# Binder variants against a DOMON-like domain-containing protein

The target is a DOMON-like domain-containing protein from Pseudomonadota.

Target sequence: MSVIVLQPHPATPCAAIHRFQVRAGLDPSGRLALGYAVEGDIDGLLIPAPAAPGRADGLWRQTCCEAFLARPGLPGYLEFNFSPCGAWAAYRFRAYRAGMAVAEPAQPPLVQVHRTPYRLALSATVELRGLVPEPAGTGYRMALSAVVEDRDGGLSYWALAHPPGRPDFHHDHGFALVLSPSHP

Starting minibinder: MSSEARRIAWLLRFIIEFFGIDDPEAIRELRREYLRQRREAKRQAAERRGLSPAERRRRARDALRDVSDDR

All structures here are predicted, and every verdict on binding comes from scoring their interfaces rather than from measurement.

## 1. E4→N/E33→V

Q: With the starting design as the reference, what does E4→N/E33→V do?

A: It ranks lower. Binder E4 (helix 1) and E33 (helix 2) only graze target R31 and Q112, respectively, yet the variant cannot be placed reliably. Losing negative charge near R31 may matter, but such light contacts explain little.

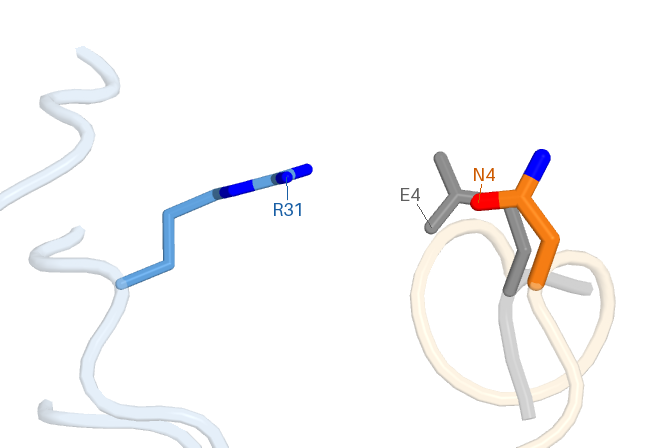
E4→N near target R31, with the old side chain gray, the new one orange and target residues blue. Dashes in these pictures mark polar contacts in a single prediction; the text follows the consensus of the predictions, so the two can differ.

## 2. F14→D/F19→R

Q: How does F14→D/F19→R in helix 1 fare?

A: It is a far poorer predicted binder. In the reference, binder F14 rests against target M1, R23, A33 and L34, while F19 covers target strand residues Q112 to H114 and A121 to S123. The variant has no dependable binding position, suggesting that at least one site suits an aromatic ring better than a charge.

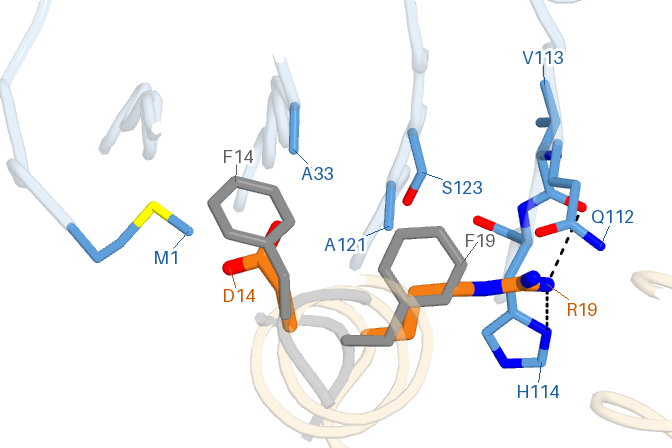
F14→D/F19→R with target M1, A33, Q112, H114 and S123.

## 3. W10→V/R71→I

Q: What follows from W10→V/R71→I?

A: The pair is predicted to be harmful. Binder W10 in helix 1 lies against target M1, L26, D27 and A33. At the binder's tail, R71 meets target aromatics including W60 and forms salt bridges with E66 and E79. The variant's placement is uncertain, and either lost bulk or lost charge could be responsible.

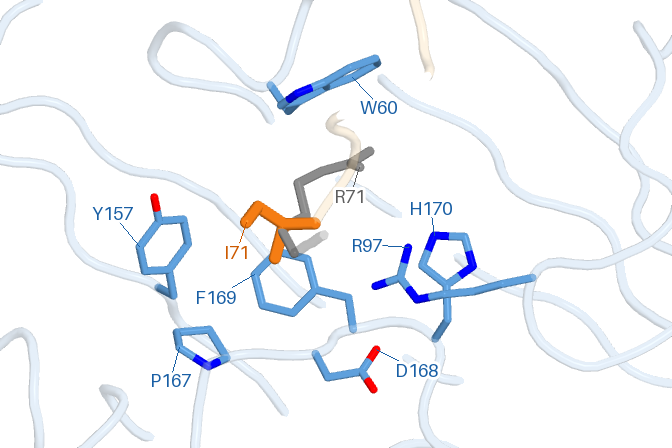
R71→I among target W60, R97, Y157 and F169.

## 4. F19→W

Q: Where does F19→W rank?

A: It ranks higher and becomes the reference. Tryptophan keeps the contacts with target Q112, V113, H114 and A121 and the backbone hydrogen bond to R119, though not the contact with L122. It also hydrogen-bonds to target S123. A broader ring carrying an NH donor plausibly suits this partly polar surface.

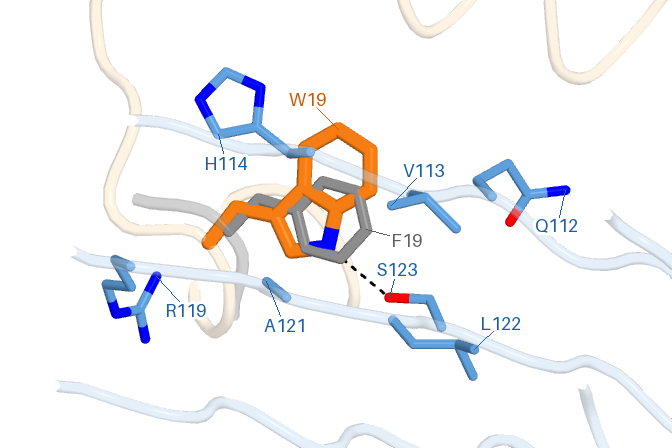
F19→W beside target Q112, H114, A121 and S123.

## 5. L11→P/S68→W

Q: What is the effect of L11→P/S68→W?

A: The variant is superior by the score, and both substitutions carry forward. In helix 1, P11 keeps leucine's contact with target T125 and adds R31, which binder W10 now also reaches. In helix 3, W68 only brushes target W60 and R61, as serine does. Proline usually strains a helix, and binder W19 loses its hydrogen bond to target S123, so the contacts leave the gain partly unexplained.

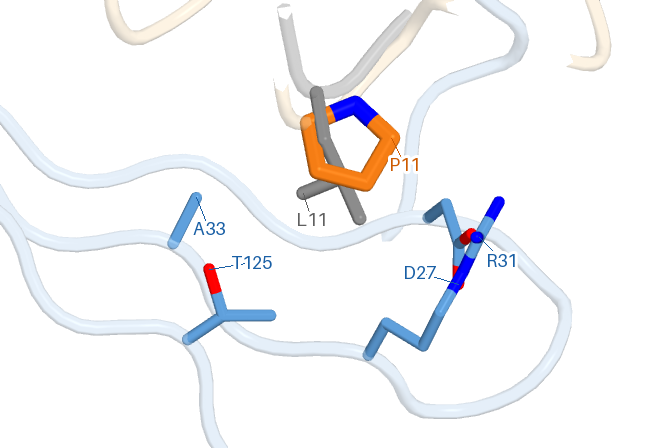
L11→P with target D27, R31, A33 and T125.

## 6. F18→I/V67→K

Q: How does F18→I/V67→K compare?

A: It ranks far lower. Binder F18 in helix 1 spans target V22, R23, G35, Y36 and A37, while V67 in helix 3 meets target D57, Y91 and M100. No convincing complex emerges for the variant. Isoleucine may cover the strands less well than a flat ring, or lysine may suit valine's site poorly.

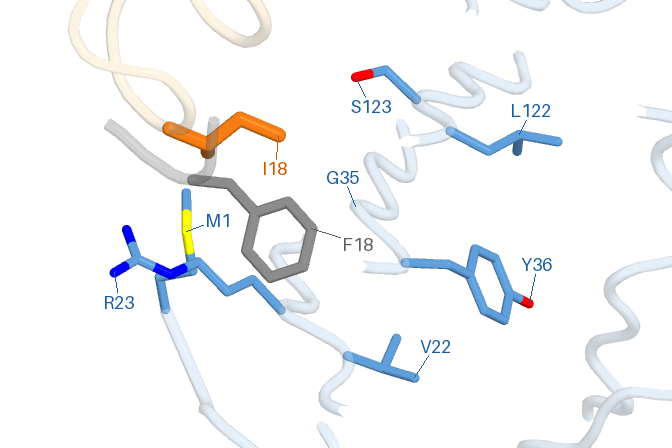
F18→I near target V22, R23, G35 and Y36.

## 7. L30→M/D70→Q

Q: What happens with L30→M/D70→Q?

A: The result is far inferior by the score. The tail's Q70 gains contact with target W60 and hydrogen bonds to E79 and R97, whereas aspartate hardly engages. In helix 2, however, M30 loosens leucine's contact with target Q112, and binder Q37 loses its hydrogen bond to that residue. These losses may outweigh the tail's gains.

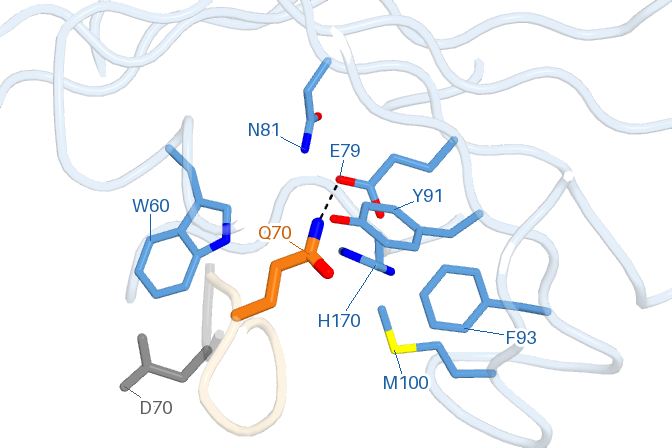
D70→Q near target W60 and E79, with the old binder laid onto the new pose.

## 8. W19→I

Q: What does W19→I do on its own?

A: It is predicted to be very harmful. Isoleucine retains target H114 and the backbone hydrogen bond to R119 but gives up Q112, V113 and A121. Hydrophobicity alone seems insufficient without the reach of a ring.

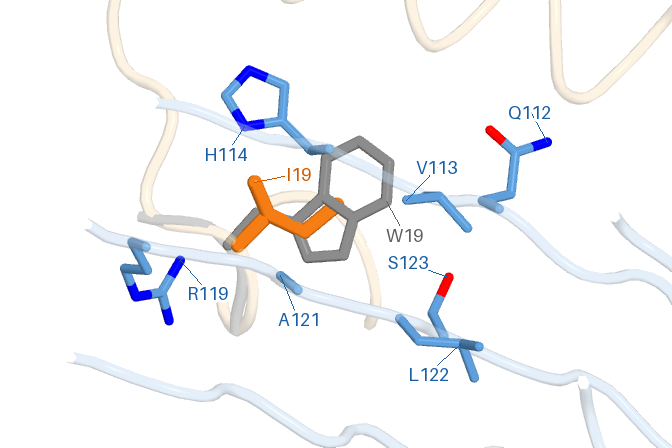
W19→I with target Q112, V113, H114 and A121.

## 9. L30→H/R71→L

Q: Where does L30→H/R71→L stand?

A: It ranks far below the reference. Polar histidine replaces the leucine lying against target Q112, and leucine at binder position 71 cannot make arginine's salt bridges to target E66 and E79. Either could matter, and the modelled complex is too uncertain to say more.

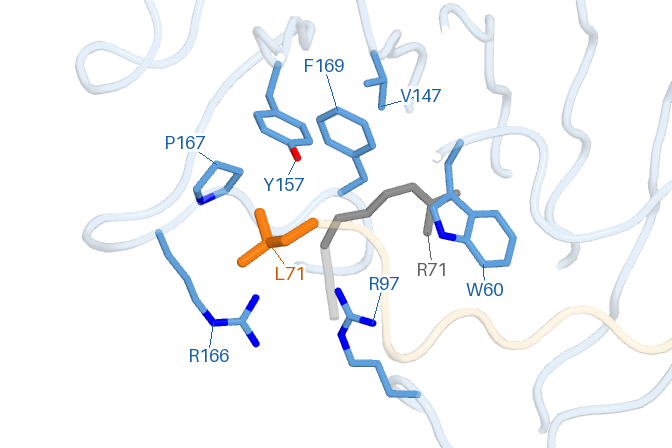
R71→L near target W60, R97 and F169, with the variant laid onto the earlier design's pose.

## 10. A41→V/A60→M

Q: How does the design respond to A41→V/A60→M?

A: It becomes a much poorer predicted binder. Binder A41 (helix 2) sits against target P108, and A60 (helix 3) against target V102. Larger side chains may crowd these close approaches, though the variant yields no trustworthy arrangement to inspect.

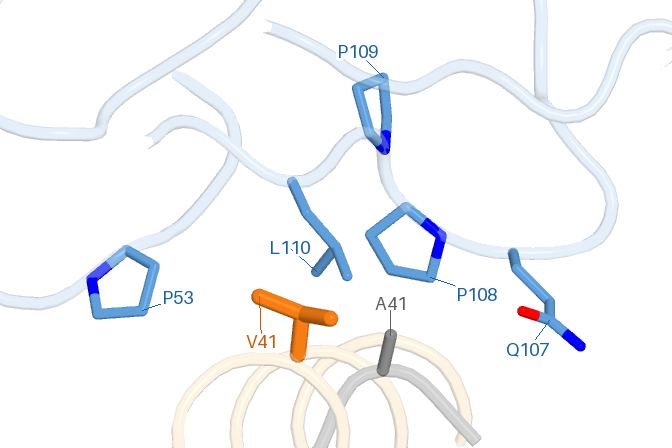
A41→V beside target Q107, P108 and L110.

## 11. R48→D/W68→R

Q: What comes of R48→D/W68→R?

A: It is inferior by the score. Binder R48 in helix 2 forms a salt bridge with target E104, whereas the shorter, negative aspartate finds no lasting partner. Binder R68 settles against target W60, but binder D69 loses that contact. The charge reversal is a plausible cause, though it is not tested alone.

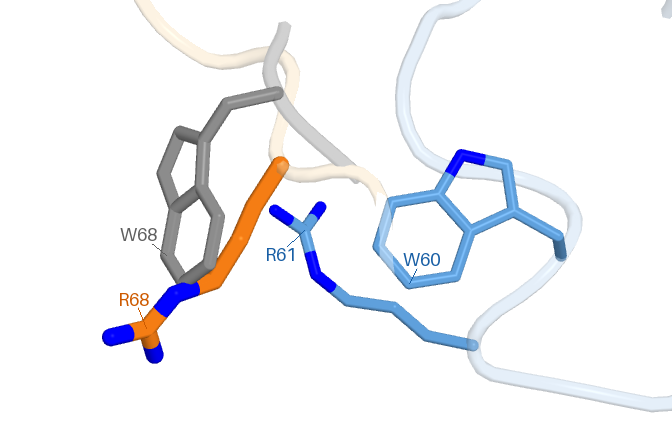
W68→R with target W60 and R61.

## 12. D70→E

Q: How does D70→E in the tail fare?

A: It is predicted to be harmless, ranking about level, and the reference keeps D70. Aspartate only skims target R97 and P167, while the longer glutamate forms a salt bridge with target R61. Binder R13 gains target P184 and binder D69 loses target W60, so the changes may offset one another.

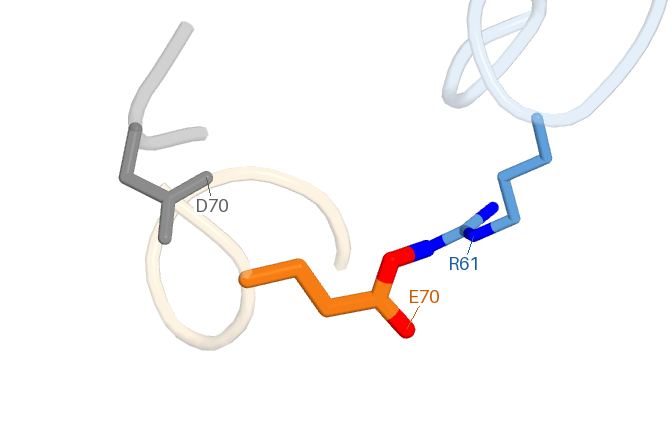
D70→E near target R61, with the old binder laid onto the new pose.

## 13. P11→I/W68→S

Q: What is the effect of P11→I/W68→S?

A: This better predicted binder becomes the reference. Binder I11 only grazes target A33 and T125, giving up proline's firmer contacts, and S68 stays marginal beside target W60. Binder W19 regains its hydrogen bond to target S123. The sequence differs from variant 4 only at position 11, so isoleucine outranks leucine there, for reasons its own contacts do not reveal.

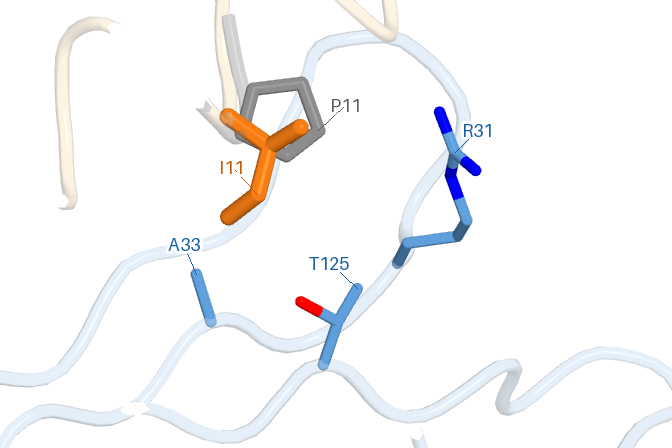
P11→I with target R31, A33 and T125.

## 14. I11→V/K42→L

Q: How does I11→V/K42→L compare?

A: The pair is predicted to be helpful and carries forward. Binder V11 nestles against target R31, and L42 in helix 2 meets target Q107, which lysine scarcely reaches. Binder Q37 and R38 gain contact with target L110, and R38 hydrogen-bonds to Q107, although binder R71 loses its salt bridge to target E79. Closer seating of helix 2 may explain the gain, but neither substitution can be credited alone.

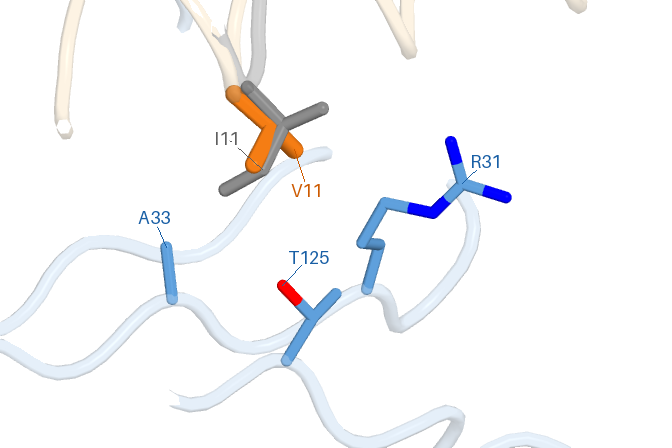
I11→V with target R31, A33 and T125.

## 15. W19→F/Y34→F

Q: What happens with W19→F/Y34→F?

A: The variant ranks far lower. Binder F19 loses target Q112 and V113 and the hydrogen bonds to R119 and S123, and its neighbours I15 and F18 also shed contacts. In helix 2, F34 keeps target L110 and adds Q112. Together with variant 4, this points toward position 19, without excluding a cost from removing tyrosine's hydroxyl.

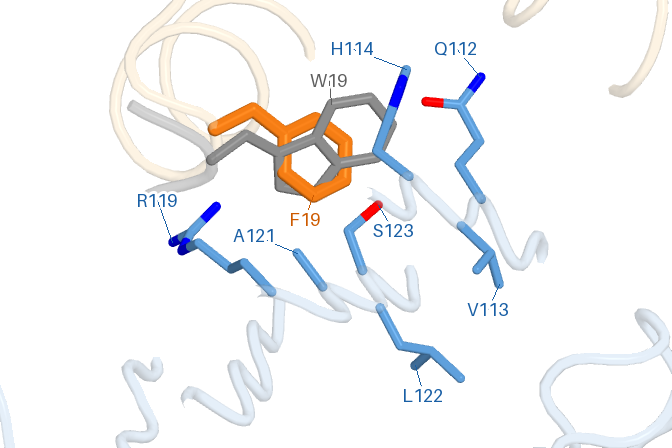
W19→F beside target Q112, V113, H114 and S123.

## What this target wants from a binder

The best design is variant 14, which carries L11→V/F19→W/K42→L and ranks far higher than the start.

Final sequence: MSSEARRIAWVLRFIIEFWGIDDPEAIRELRREYLRQRREALRQAAERRGLSPAERRRRARDALRDVSDDR

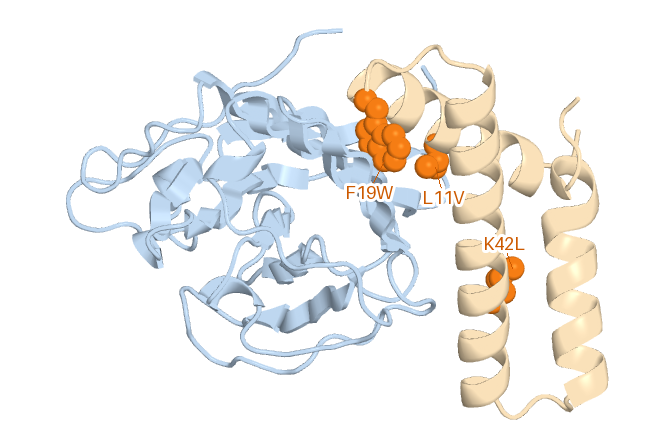
The final complex, with the target pale blue, the binder pale orange and side chains that differ from the start as orange spheres.

The predictions favor an aromatic face on binder helix 1, with W10, F14, F18 and W19 spread across the target's strands. The evidence is clearest at position 19, where tryptophan outranks phenylalanine and isoleucine; the other rings are changed only in paired substitutions. At position 11, the highest-ranking designs carry isoleucine or valine.

Along helix 2, they favor L30 and the hydrogen-bonding Q37 at target Q112, a small A41 against target P108, and L42 beside target Q107. The best design also keeps R38, paired with target E127, and R48, hydrogen-bonded to the target backbone at P105 and A106. These preferences rest on modelled contacts and paired substitutions.

Helix 3 and the tail are less certain: they are not among the final interface's confident contacts, although both variants that replace R71 rank lower. Overall, the predictions argue against charged or smaller residues on the aromatic face, extra bulk at the contacting alanines, and trading helix 2 contacts for new ones at the tail.